Engineer: The target is an HPt domain-containing protein from Parvularculaceae, possibly just one domain of it, and the binder is a nanobody.

Target sequence: MALIDVHHLNQYVAGDRALRDEILAIYEQQVETWAEVLNPMANDTAWRDAAHALKGASRGVGAWEIGQICEEAEGMIGPEASLDDRADALNRLRDVVRATINEVRRLRQS

Starting nanobody: QVQLVESGGGLVQPGGSLRLSCAASGSIADFSVLGWYRQAPGEQRESVASMIRRGQTFYADSVKGRFTISRDNAKNTVALQMNSLKPEDTAVYYCHAELRRGSSRTHYWGQGTQVTVSS

In silico complex, binder last:
């Protein structure tokens, strides 16, 4: 499921279409920025904080699948964490982000 | 048991190039991660470049566009081509490999090779 929960988002903005579209535009910028910053080679603090931030932004707009991937990524720290696990999470994230950005653009045009 | 041996370090002027090589006693095709770390005196060891088994590569921001990691499965080596070297690149460089065995991961490190960038 790579879509925005529109019911959640509409409740959040109390039905204000202009506010909804502005929040979605901000989210699109945030998700592109965080996908570039989320670096498998980063130390644990940087990786965790980047995943945590994208998780929060995604859950705010009802992008639940991005939020779930970020929650998994957030836990990829410590002595058992590995770059290949982080790389797999990042690749999954890039796929869902692409689909989600397309849905954001569709929603803003409808 | 896996042994990793680095070579190719040395002294080079700013703007120069070096190619580091790491020979492995086991098959490098089996490692989940291959890479290079570096450590300057008084600093923490940092990841420089890495490659996962399927060939995807990752670089530290400070070396992107200047360094290239590659592997040669037939020769059982992993290499780091370092171009446009800066004094800030001065460090001991370590070859690193990670092997997955069941649910656990084992890390292997070389003994390091010194790279010094100075005029």

Where is the site?

Analyst: It spans target loop residues Asn39 to Met41 and Pro79 to Ser82, plus helical Leu83, Asp84, Asp85, Ala87, Asn91 and Arg94. Numbering is sequential along each chain, without an antibody scheme. All structures and binding effects here are model predictions, so experiments might disagree.

Engineer: How does the nanobody mutant Q56S+F58V+E98Y compare with the start?

Analyst: It is predicted to bind far more weakly, with no reliable pose. At the start, CDR2's Gln56 hydrogen-bonds to target Asn91, Phe58 rests on target Pro40, Met41, Leu83 and Ala87, and CDR3's Glu98 hydrogen-bonds to target Ser82. Shorter side chains and a bulky ring may disrupt all three footholds.

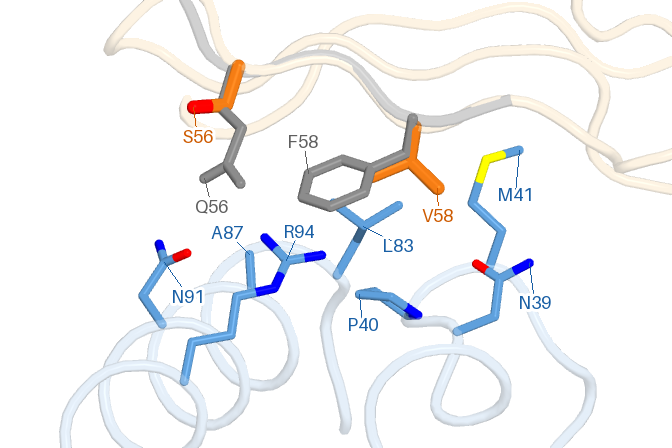
F58V and Q56S overlaid on the earlier pose near target Met41 and Asn91, with old side chains gray, new ones orange and target residues blue. Only one of the repeated predictions is pictured each time, with dashes for its possible hydrogen bonds; a bond that most other predictions lack is treated as absent in the text.

Engineer: What happens to binding with Q56T+Y59T?

Analyst: It likely goes down. Thr56 loses the bond to target Asn91, probably for lack of reach. In CDR2, Tyr59 only grazes target Asn39 and Met41, and Thr59 just Met41.

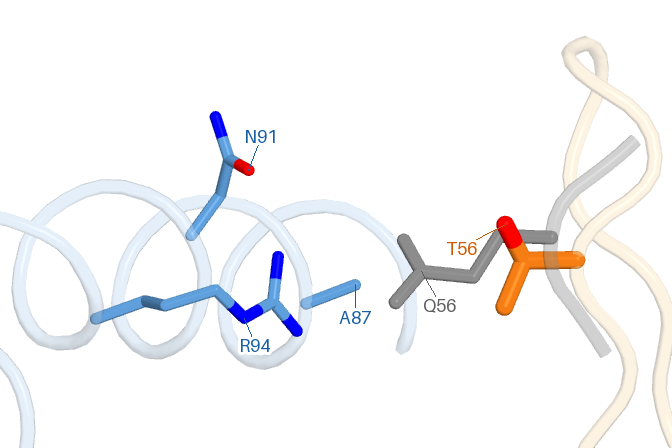
Q56T near target Ala87, Asn91 and Arg94.

Engineer: Would S50L+Q56Y+F58W mature affinity?

Analyst: No, predicted affinity erodes sharply, and no pose is dependable. CDR2's Ser50 lightly touches target Met41 and Leu83, so enlarging it along with Gln56 and Phe58 may overcrowd that surface.

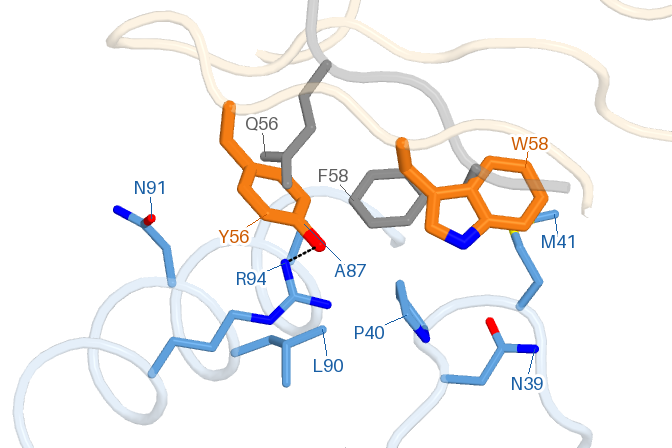
F58W and Q56Y near target Pro40, Met41 and Asn91.

Engineer: Can S50D+I52E+R105V out-bind the start?

Analyst: No, it falls far short in the predictions, without a credible pose. CDR3's Arg105 had salt bridges to target Asp84 and Asp85, and CDR2's Ile52 lay against Asp84 and Ala87. Removing a positive charge and adding two acids plausibly repels this acidic patch.

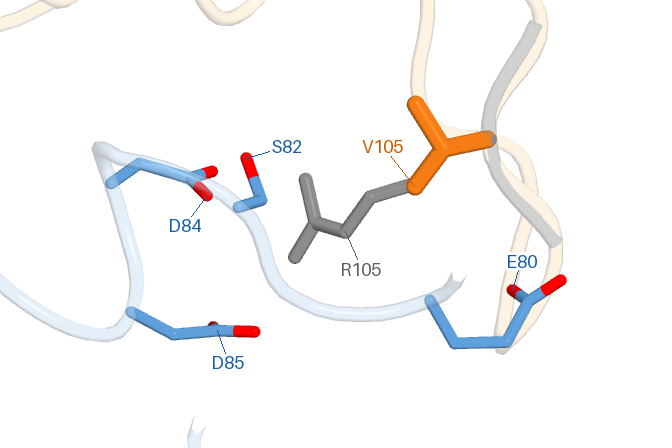
R105V overlaid on the earlier pose near target Ser82, Asp84 and Asp85.

Engineer: Could S32R+Q56M+Y59F weaken the interaction?

Analyst: Yes, it likely weakens it greatly, leaving the pose uncertain. CDR1's Ser32 brushes target Asp84, where arginine would suit the charge but may be too large. Methionine also lacks Gln56's hydrogen-bonding amide.

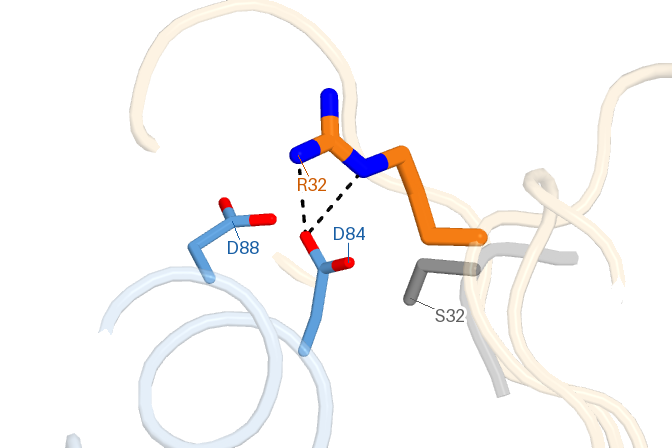
S32R near target Asp84 and Asp88.

Engineer: Describe how V33Y+Q56I binds.

Analyst: Far more weakly, by prediction, with no trustworthy pose. CDR1's Val33 sits against target Leu83 and Asp84, perhaps leaving no room for a ring, and isoleucine cannot replace the bond to target Asn91.

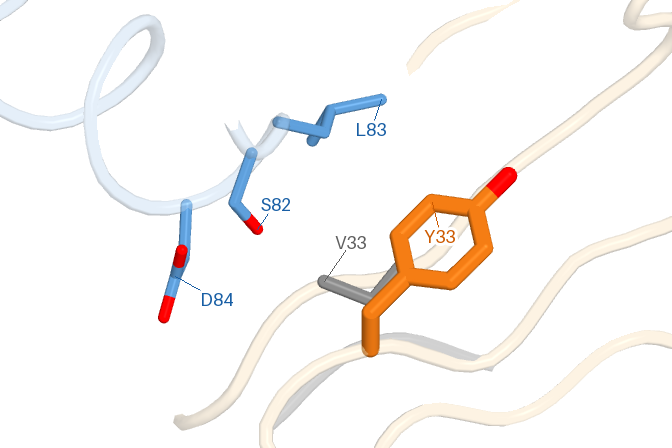
V33Y overlaid on the earlier pose near target Leu83 and Asp84.

Engineer: What does S32D+I52L+R105W do to binding?

Analyst: It likely stays about level, though the pose changes. Asp32 grazes target Leu83, and Leu52 trades target Ala87 for Met41 and Leu83. Trp105 gives up the salt bridges and skims target Met41 to Asn43. New greasy contacts may offset the loss. The start remains the working design.

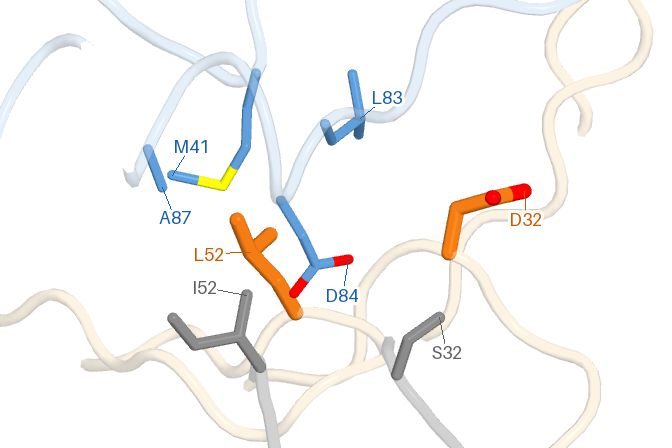
I52L and S32D near target Met41, Leu83 and Asp84.

Engineer: Is S32V+R105P an affinity-maturing change?

Analyst: Yes, predicted affinity rises, and it becomes the working design. Val32 packs against target Asp84, which serine only brushed. Pro105 loses the salt bridges but stays on target Ser82, perhaps stiffening CDR3. Glu98 gains a hydrogen bond to target Leu83's backbone, although Ile52 and Phe58 lose some packing. Neither mutation can be credited alone.

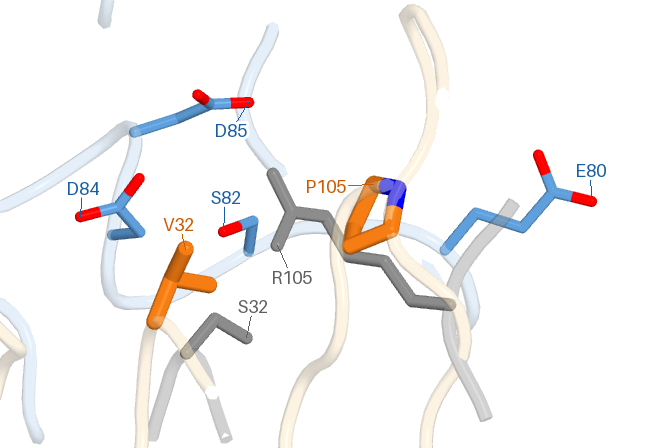
R105P and S32V near target Ser82, Asp84 and Asp85.

Engineer: Can F58Y+E98T+R100W beat the working design?

Analyst: No, it is expected to fall far short, with no settled pose. Glu98 bonds to target Ser82 and Leu83, and CDR3's Arg100 pairs with target Asp84 and Asp85. Threonine is short and tryptophan uncharged, so that network probably fails. Tyr58 also brings a hydroxyl to a greasy patch.

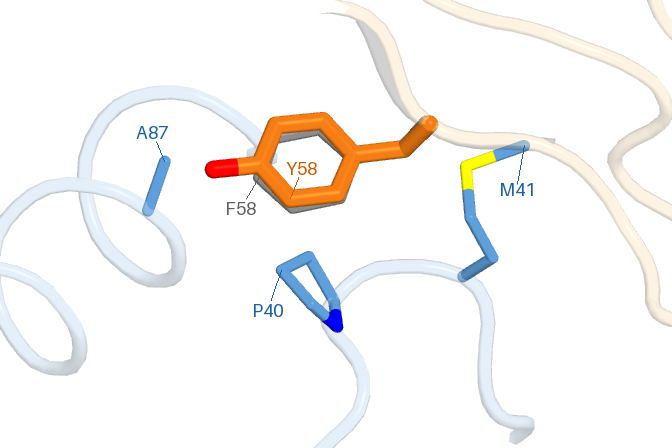
F58Y overlaid on the earlier pose near target Pro40, Met41 and Ala87.

Engineer: Might Y59N+S104W+P105L loosen binding?

Analyst: Yes, severely in the model, which finds no convincing pose. Tyr59 and CDR3's Ser104 contribute little direct contact, while Pro105 rests on target Ser82. Replacing proline and adding bulk next door may reshape the loop.

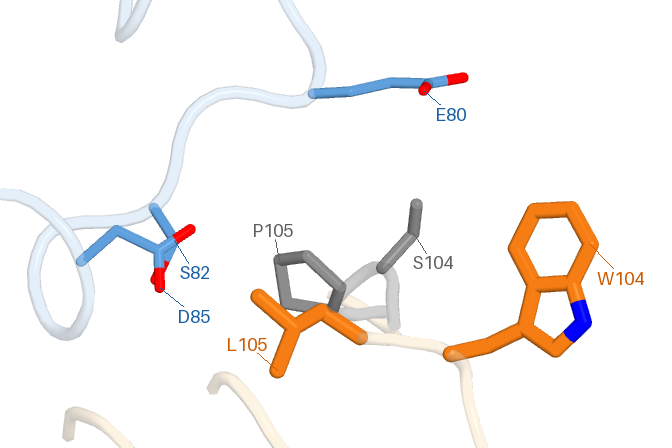
P105L and S104W overlaid on the earlier pose near target Glu80 and Ser82.

Engineer: How does V32H+F58I+P105Q compare?

Analyst: Its computed binding is much weaker, and its pose unresolved. Val32 on target Asp84, Phe58 on target Pro40, Met41 and Ala87, and Pro105 on Ser82 all change shape together, which may spoil the fit.

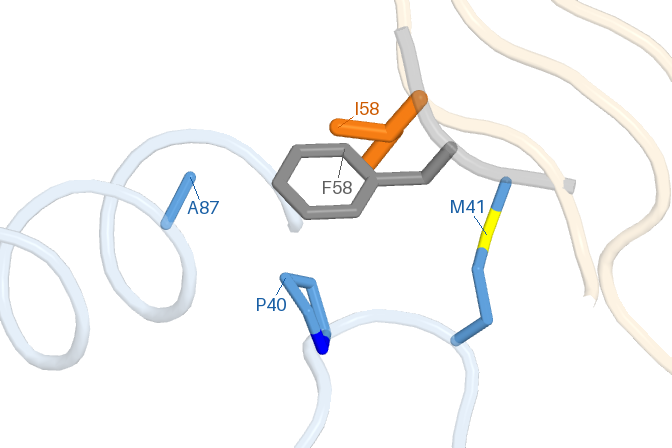
F58I near target Pro40, Met41 and Ala87.

Engineer: What happens with R54S+R100K+S104T?

Analyst: Binding likely goes up, and these mutations carry forward. Lys100 keeps the salt bridges to target Asp84 and Asp85, though not arginine's bond to Ser82. Positions 54, in CDR2, and 104 make no lasting contact before or after. Framework Ser47 gains a bond to target Met41's backbone, and Ser50 and Phe58 pack against target Leu83, suggesting better seating overall.

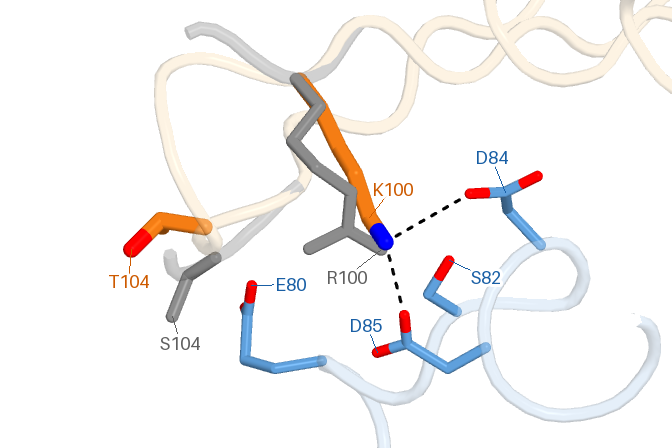
R100K and S104T near target Ser82, Asp84 and Asp85.

Engineer: Would S50R+F58L+H107F mature affinity?

Analyst: No, modelled affinity drops steeply, with no reliable pose. Ser50 lies against target Met41 and Leu83, probably too tight a spot for arginine. Phenylalanine cannot reproduce the bond from CDR3's His107 to target Ala81's backbone. Leucine's effect on Phe58's packing cannot be separated out.

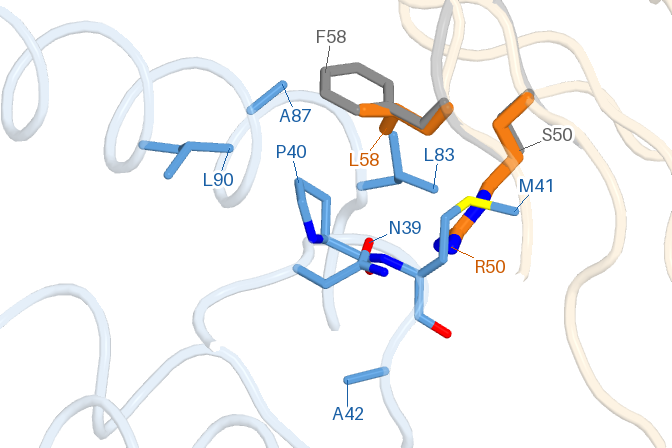
F58L and S50R overlaid on the earlier pose near target Met41 and Leu83.

Engineer: Can I52L+F58D+K100R out-bind the working design?

Analyst: No, it is predicted to trail badly and has no clear pose. Ile52, on target Ala87, and Lys100, on the target aspartates, change conservatively. I suspect Asp58, which puts a charge where phenylalanine covers hydrophobic target residues.

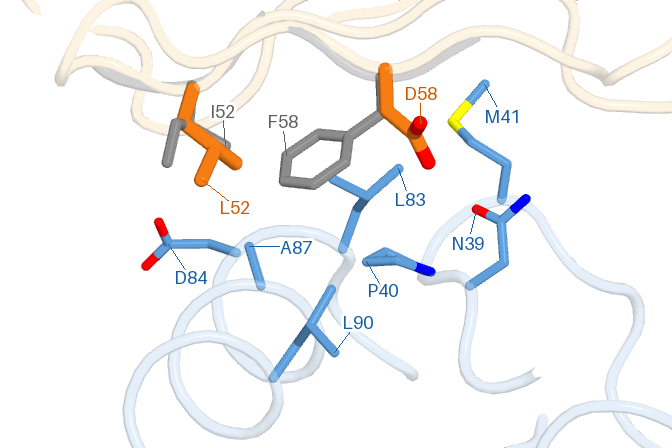
F58D and I52L overlaid on the earlier pose near target Met41, Leu83 and Ala87.

Engineer: Could I28V+F31M+F58L weaken the interaction?

Analyst: Unlikely; it is predicted to strengthen it, making this the working design. Leu58 keeps target Pro40, Met41 and Leu83 but leaves Ala87. Tyr59's backbone and framework Asp61 now bond to target Asn39, and Glu98 to target Asp84's backbone, while Ser47 and Ser50 lose their recent gains. CDR1 positions 28 and 31 make no steady contact either way, but could act indirectly. Leucine evidently fits, so S50R+F58L+H107F probably suffers from its other mutations.

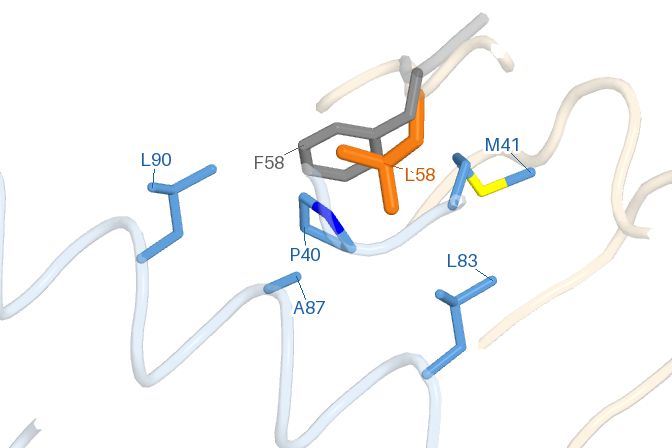
F58L near target Pro40, Met41 and Leu83.

Engineer: Describe how V32N+E98Q+K100R binds.

Analyst: Much more weakly, the model suggests, with no dependable pose. Val32, Glu98 and Lys100 all meet target Asp84. Glutamine may accept the target's backbone hydrogen bonds less well than glutamate, and asparagine may pack less well than valine. Arginine serves at 100 in earlier working designs, so it is a less obvious cause.

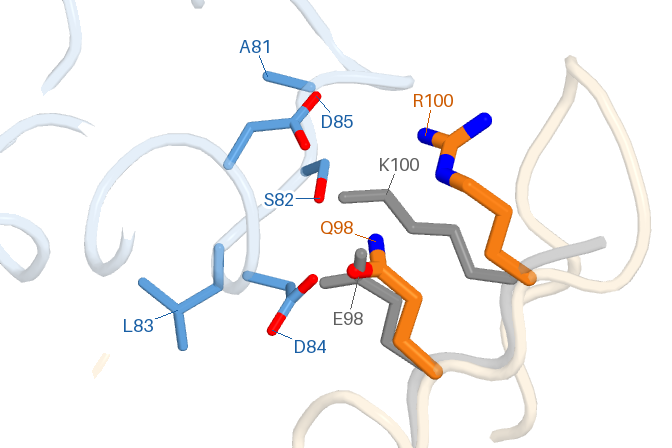
E98Q and K100R overlaid on the earlier pose near target Ser82 to Asp85.

Engineer: What happens to binding with Q56L+Y59R+P105Q?

Analyst: It likely falls a long way. Leu56 loses target Asn91, and Arg59 merely grazes target Asn39 and Met41, without the backbone bond. Leu58 also leaves target Leu83, and Lys100 loses its bond to target Ser82. Gln105 gains a bond to Ser82, and Tyr37, Ser47 and His107 add contacts, apparently without compensating.

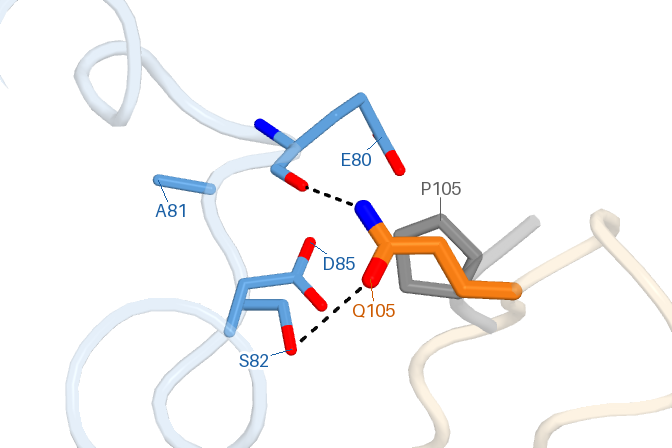
P105Q near target Glu80, Ser82 and Asp85.

Engineer: Which design comes out best overall?

Analyst: The one carrying I28V+F31M+S32V+R54S+F58L+R100K+S104T+R105P. It is predicted to bind far better than the start, with a confidently modelled interface.

Final nanobody: QVQLVESGGGLVQPGGSLRLSCAASGSVADMVVLGWYRQAPGEQRESVASMIRSGQTLYADSVKGRFTISRDNAKNTVALQMNSLKPEDTAVYYCHAELKRGSTPTHYWGQGTQVTVSS

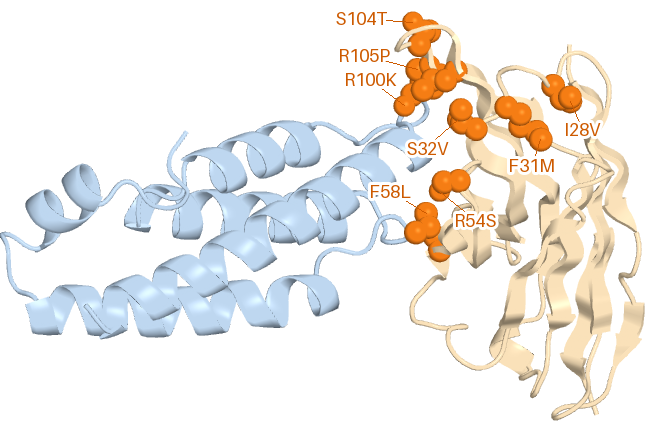
The final complex, with the target pale blue, the binder pale orange and side chains changed from the start as orange spheres.

Engineer: What does this target want from a binder?

Analyst: The predictions favor a network around target Ser82 to Asp85: glutamate at 98 for hydrogen bonds, a positive side chain such as lysine at 100, and compact Val32, Val33 and Pro105 for packing. They favor hydrophobic Leu58 on target Pro40, Met41 and Leu83, with small Ser47 and Ser50 beside Met41 and Ile52 on Ala87. At the edges, Gln56 bonds to target Asn91, Tyr59 and Asp61 to Asn39, and His107 to Ala81.

They disfavor bulk at 33 or 50, charge at 58, and replacing Gln56 or Glu98. Every mutant combines several mutations, so these preferences remain inferences.